# A minibinder for Mustela prostate and testis expressed protein 1

A tryptophan sits on a strand of Mustela prostate and testis expressed protein 1, where side chains from two helices of a 75-residue minibinder converge on it. Every structure and binding effect described here is a computer prediction, and none is measured.

Target sequence, possibly one domain of the protein: MTDLVQCRMCHLQFPGERCSRGRGVCTATEDEGCVTGRIFKKDGTLWLTFMGCLENCANVDKIKWSVYLVTFRCCRVSDLCNENL

Starting binder: NLRGMSLSEAIKEVNKIFDRLEEEIRRKFGANSSLLLLFANFYRKSLIRSASSAPELVEDTRAVLKVFREIIDSQ

Predicted complex (target, then binder):
Amino acid sequence: MTDLVQCRMCHLQFPGERCSRGRGVCTATEDEGCVTGRIFKKDGTLWLTFMGCLENCANVDKIKWSVYLVTFRCCRVSDLCNENL
Amino acid sequence: NLRGMSLSEAIKEVNKIFDRLEEEIRRKFGANSSLLLLFANFYRKSLIRSASSAPELVEDTRAVLKVFREIIDSQ
Repeated sequence: MTDLVQCRMCHLQFPGERCSRGRGVCTATEDEGCVTGRIFKKDGTLWLTFMGCLENCANVDKIKWSVYLVTFRCCRVSDLCNENL
Repeated sequence: NLRGMSLSEAIKEVNKIFDRLEEEIRRKFGANSSLLLLFANFYRKSLIRSASSAPELVEDTRAVLKVFREIIDSQ
């Protein structure tokens, strides 16, 4: 039986700022992990960070979404493990 | 305008909005749509699970949609 972990939630966090929308906590289901994702502009600068509970969470490195690059980092080791990823 | 809606009514509207968004993503990104669809589904679920009131859900959904609009329109 897998223990449920709590994850940091933030819908939108812009560089240098606190979470602007949706700051909170979500409880990951057995199929979810804690995610911290970052979206970078084509010039390499950070556009935004998001956090939460992601189904089938797996690390993703610099995958292209149009002109943006995105990175996911996933963890399940402890409550709020994604907060400082 | 979602003003005056119950929370359950607002959730139904959010689901309709994300259904249309996912259709647009499939159309614009084709074979490369799978990870962006995962991202859309992440927000759909996150917005609904975090919602405490219809106004809050509406405003948060609107802010998230601007992100998707930017990504899609830059394609």

The tryptophan is the target's W65, part of a hydrophobic surface with I39, W47, F50 and L54. The target's H11, R21, E32, E55 and S66 offer polar contacts. Each step modifies the best design so far, which at the outset is the starting binder.

## Helix 3 and the C-terminus

The predicted binding outcome for E70D, compared with the starting binder, is a wash. The binder's E70, in helix 3, lies against the target's W47 and Y68 and hydrogen-bonds to Y68. The shorter aspartate keeps only W47, which suggests that the bond to Y68 contributes little.

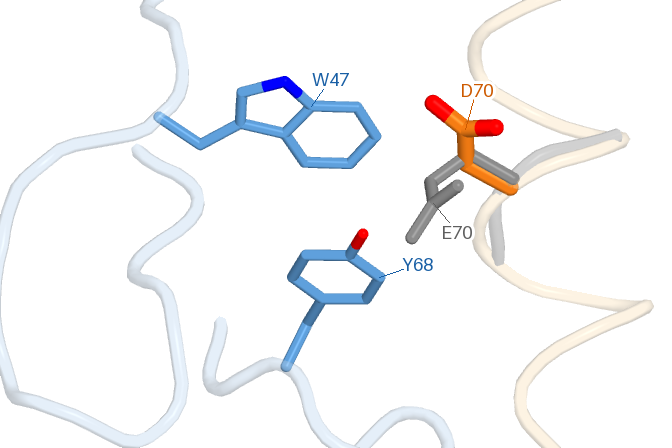
E70D beside the target's W47 and Y68, with the old side chain in gray, the new one in orange and target residues in blue. Dashes in these pictures mark polar contacts in a single prediction; the text counts only contacts that most of the models share.

If D60Y and S74L are tested together, they should come out level with the best design so far. Both positions are in helix 3. Position 60 exchanges a salt bridge to the target's R21 for packing against H11, R21 and G22. Position 74 gives up its hydrogen bonds to the target's S66 and touches V67 instead. New packing may offset the lost polar bonds, and neither substitution is kept.

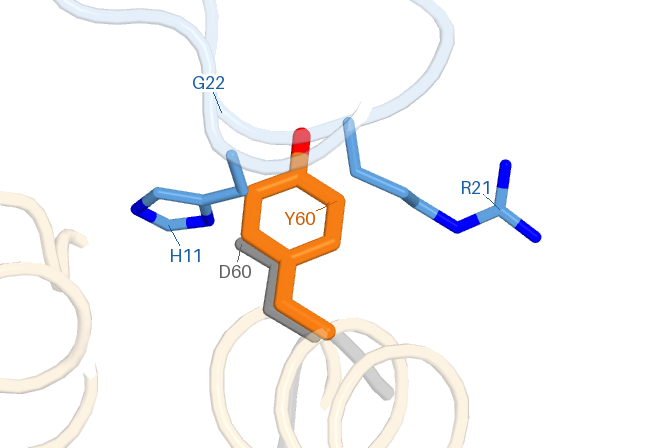
D60Y with the target's H11, R21 and G22.

Against the target, A63Y with I71W makes for a worse binder in the prediction. In helix 3, Y63 meets the target's R21 just as alanine does, while W71 adds I39 to the isoleucine's partners, W47 and W65. Meanwhile the binder's L35 loses the target's V60 and I63, and its V67 loses W47. The added bulk may disturb neighbouring packing, though either substitution could be responsible.

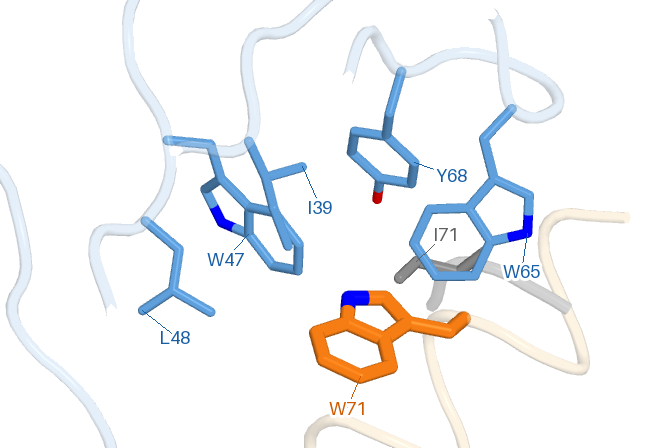
I71W among the target's I39, W47, L48, W65 and Y68.

For Q75N, the computed outcome against the best design so far is a loss. This C-terminal residue forms a backbone hydrogen bond to the target's S66 as either glutamine or asparagine. The binder's L35 loses touch with the target's V60, but the local contacts offer no clear explanation.

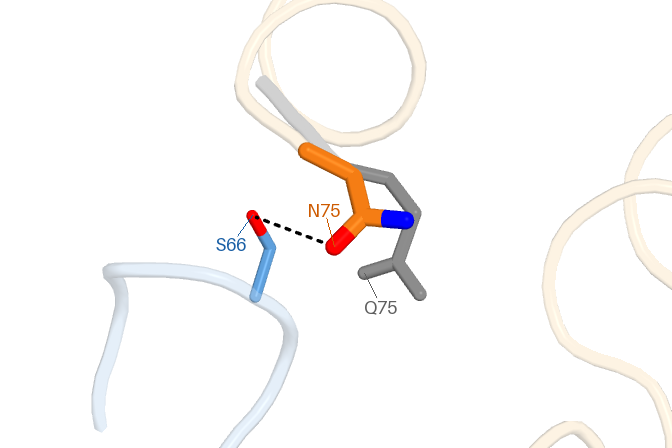
Q75N next to the target's S66.

## The hydrophobic centre

When L35I is tested, it should finish level with the best design so far. Leucine at this helix 2 position touches the target's V60, I63 and W65, whereas isoleucine touches W65 and F72. The patch seems to accept either aliphatic shape, and the leucine stays.

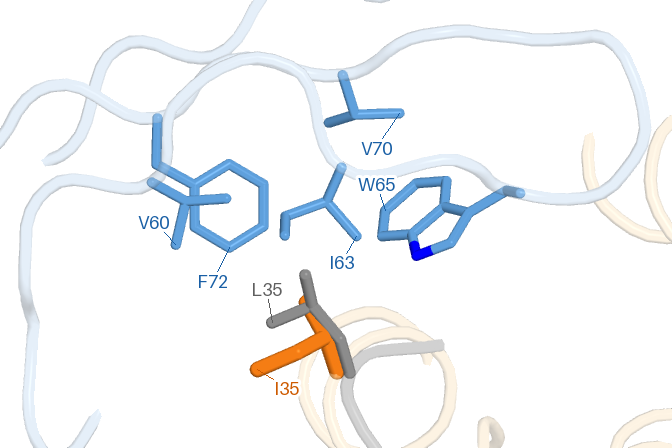
L35I near the target's V60, I63, W65, V70 and F72.

A31S together with F39Y makes for a better predicted binder. Loop position 31 has no lasting contact with the target as alanine or serine. In helix 2, Y39 keeps the phenylalanine's place against the target's I39, F50 and W65. Elsewhere, the binder's S46 gains a hydrogen bond to the target's H11, while its F42 loses V35. The new bond may help, but the gain cannot be assigned to one substitution. Both are carried forward in the new best design so far.

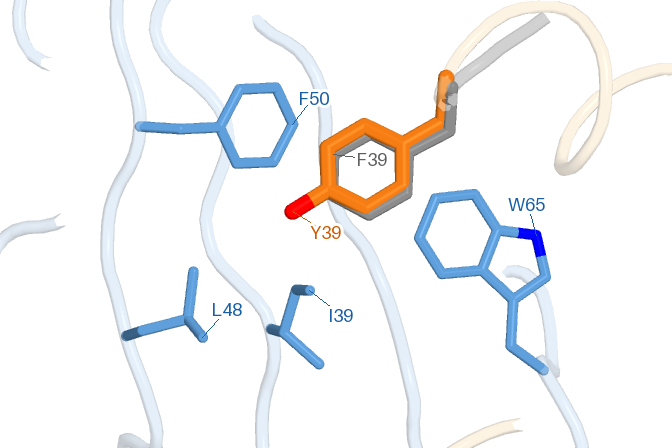
F39Y with the target's I39, L48, F50 and W65.

The predicted result of V67L, relative to that design, is a large loss. Valine and leucine at this helix 3 position both rest against the target's W47 and L48, so the contacts do not explain the drop. One possibility is that the space fits valine too closely to admit a longer side chain.

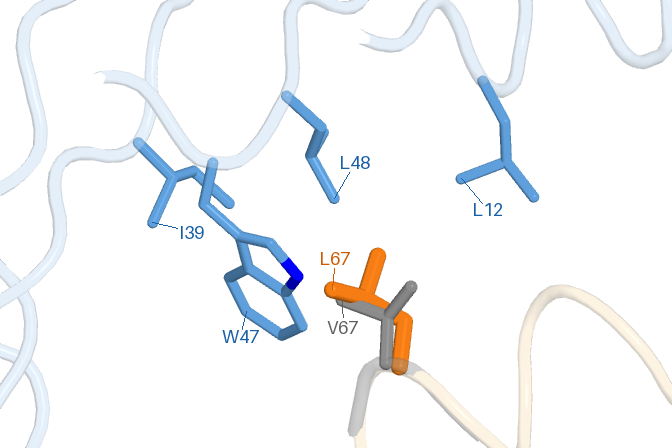
V67L beside the target's L12, I39, W47 and L48.

Put to the test, F42Y should fall behind the best design so far. The binder's F42, in helix 2, lies along the target's strand from F50 to L54. Tyrosine adds contact with V35 and hydrogen bonds to the backbone of M51 and G52. However, the binder's K45 loses its salt bridge to the target's E32, and S46 loses H11. Accommodating the hydroxyl may shift the helix and cost more than the new bonds return.

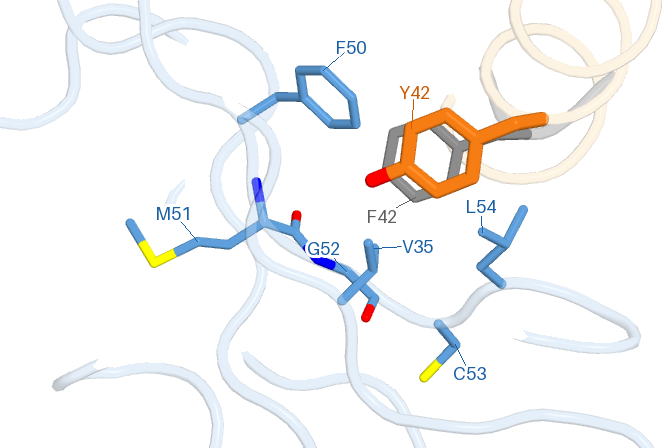
F42Y against the target's V35 and its strand from F50 to L54.

Y39F combined with Q75W is predicted to make a much worse binder. The restored phenylalanine still meets the target's I39, F50 and W65. At the C-terminus, tryptophan leans on W65 and S66 but lacks the backbone hydrogen bond to S66, and the binder's L35 loses V60 and F72. Because the terminus changes too, this step does not reveal what the tyrosine hydroxyl is worth.

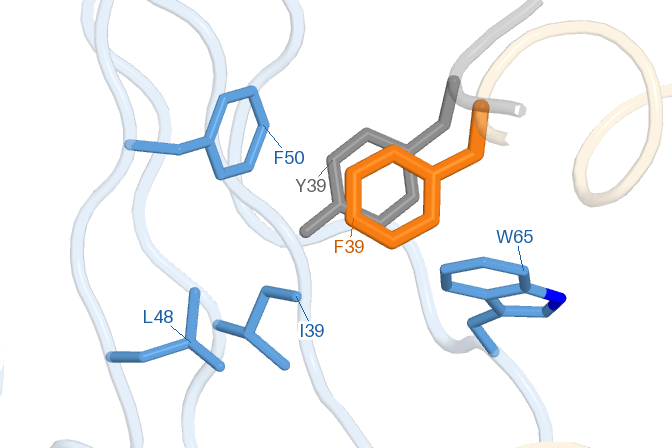
Y39F with the target's I39, L48, F50 and W65.

## Around the target's W47 and W65

For L36M, the modelled outcome against the best design so far is a wash. Both side chains reach from helix 2 to the target's W65. Methionine is flexible and close to leucine in size, which probably lets it do the same job.

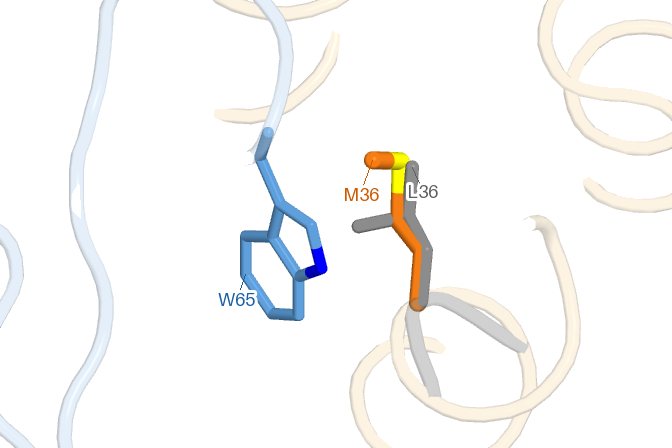
L36M beside the target's W65.

If E70F is tested, it should also come out level with the best design so far. Phenylalanine keeps the contact with the target's W47 and loses Y68, which the binder's I71 now touches. As with aspartate, the hydrogen bond appears dispensable, and a ring brings no clear advantage. E70 stays.

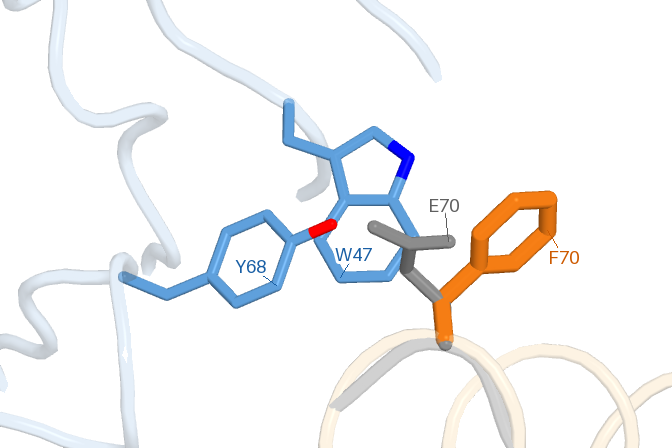
E70F with the target's W47 and Y68.

L36F with I71A makes for a far worse binder in the model. F36 touches the target's S66 as well as W65. A71 keeps W65 and gains a backbone hydrogen bond to S66, but no longer reaches W47, and the binder's L35 and L38 lose some hydrophobic partners. A gap beside W47 and crowding by the new ring are both plausible causes.

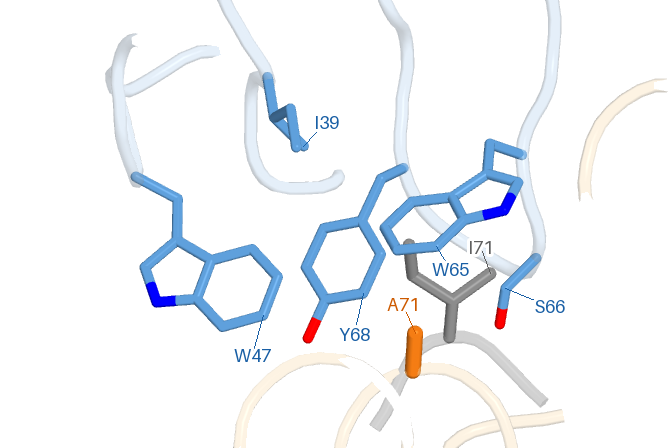
I71A near the target's I39, W47, W65, S66 and Y68.

## The H11 side of the site

The predicted outcome for Y43Q, set against the best design so far, is a gain. The binder's Y43, in helix 2, rests against the target's H11 and hydrogen-bonds to its backbone. Glutamine keeps that bond without the ring packing. The binder's L38, F42 and R49 pick up the target's F72, V35 and M9 respectively, while S46 loses H11 and S50 loses M9. A slimmer polar side chain may let the helix settle more favorably. Y43Q joins A31S and F39Y in the best design so far.

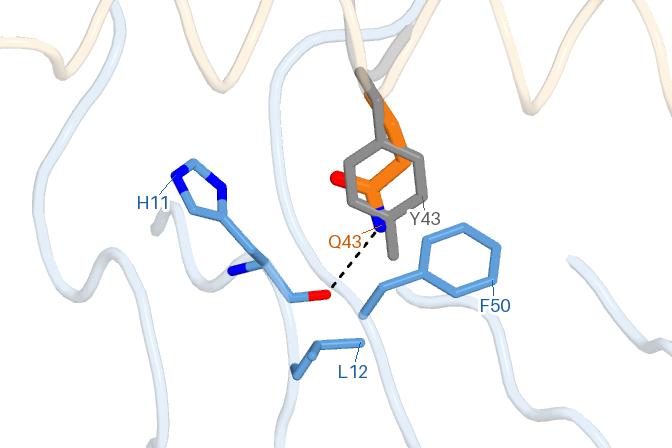
Y43Q with the target's H11, L12 and F50.

## The pocket at the target's I39

When I71F is tested, it should come out behind the best design so far. Phenylalanine keeps the isoleucine's contacts with the target's W47, W65 and Y68 and extends to I39, which the binder's Y39 then loses. The two rings may compete for space. Since the designs with tryptophan or alanine here also fare worse, albeit alongside other substitutions, a medium-sized side chain seems to fit best.

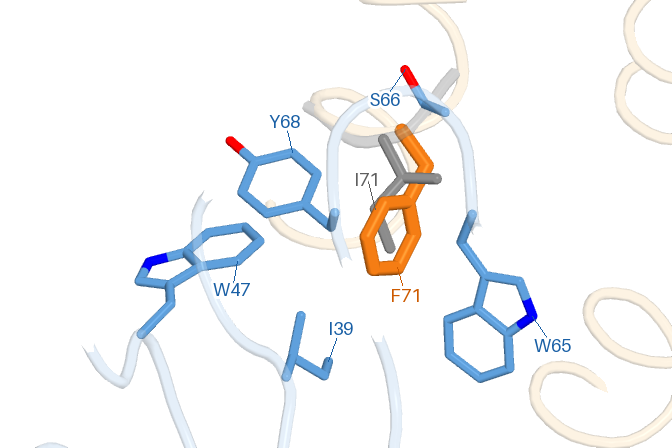
I71F among the target's I39, W47, W65, S66 and Y68.

Y39W with Q75H makes for a weaker predicted binder. W39 meets the same target residues as tyrosine, namely I39, F50 and W65. H75 retains the backbone hydrogen bond to S66 and also rests against it. Apart from the binder's F42 losing the target's M51, little changes, and the cause remains unclear.

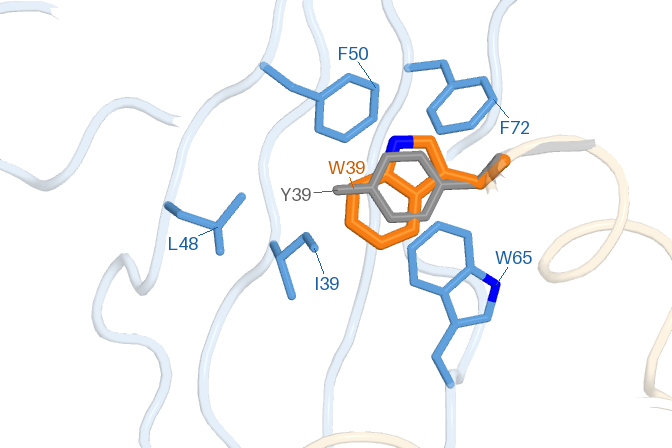
Y39W with the target's I39, L48, F50, W65 and F72.

## Helix 2 beside the target's M9 and H11

The computed outcome for R49Y, compared with the best design so far, is a wash. Tyrosine preserves the arginine's packing against the target's M9 and C26 but gives up the salt bridge to E32. That charge pair appears to add little, or the ring makes up for it. R49 stays.

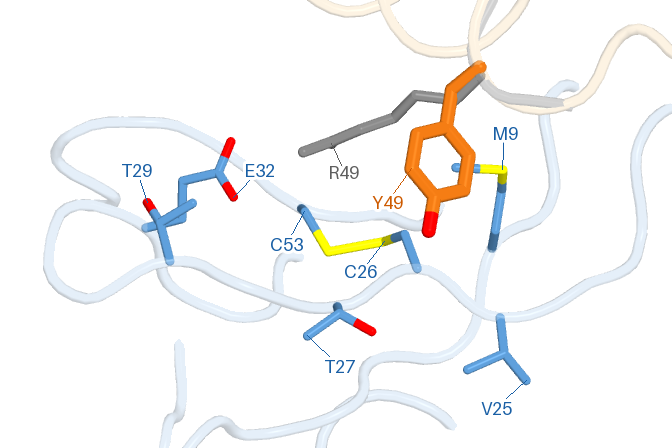
R49Y near the target's M9, C26 and E32.

If L47I is tested, it should end up level with the best design so far. Both isomers touch the target's H11. A few contacts elsewhere lapse, including the binder's V64 with the target's L12, at no evident cost. The leucine is retained.

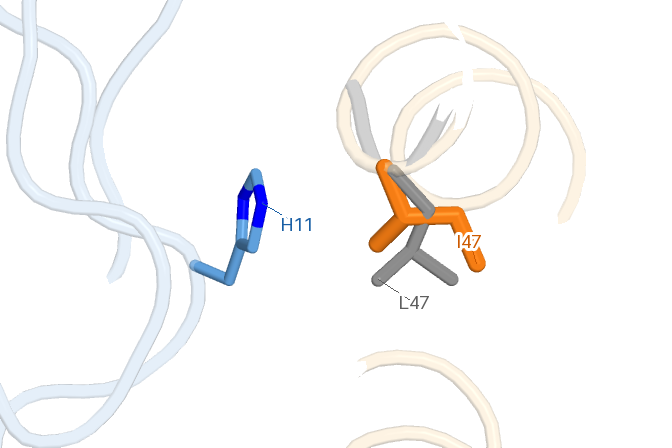
L47I beside the target's H11.

## The whole interface

The overall best design carries A31S, F39Y and Y43Q. It is predicted to bind far better than the starting binder, and its modelled interface is a confident one.

Final binder: NLRGMSLSEAIKEVNKIFDRLEEEIRRKFGSNSSLLLLYANFQRKSLIRSASSAPELVEDTRAVLKVFREIIDSQ

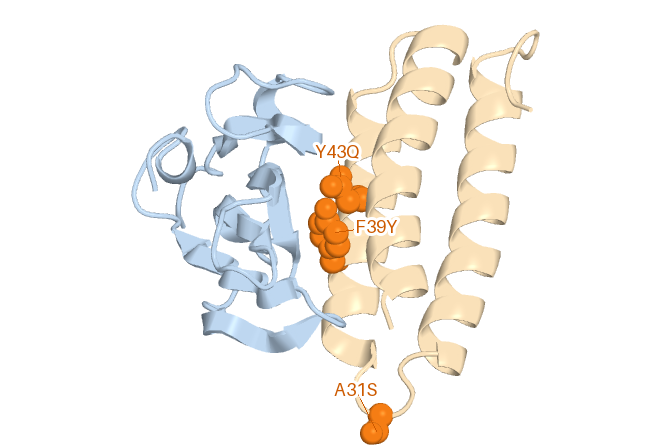
The whole final complex, with the target in pale blue, the binder in pale orange and side chains that differ from the start as orange spheres.

The predictions favor a closely fitted hydrophobic centre. On helix 2, that means medium-sized nonpolar residues at binder positions 35 and 36 against the target's W65, and phenylalanine at 42 along F50 to L54. Tyrosine at 39 covers the target's I39, F50 and W65, although its advantage appears only together with S31. On helix 3, valine at 67 and isoleucine at 71 suit the surface around the target's W47.

Toward the edges, the predictions favor glutamine at binder position 43, bonded to the backbone of the target's H11, and glutamine at 75 beside S66, since every design that replaces Q75 fares worse. Positions 47, 49 and 70 tolerate the alternatives tried, as do 60 and 74 when changed together. The main things to avoid are extra bulk at 67 or 71 and a hydroxyl on the ring at 42, even where they bring new contacts or preserve the old ones.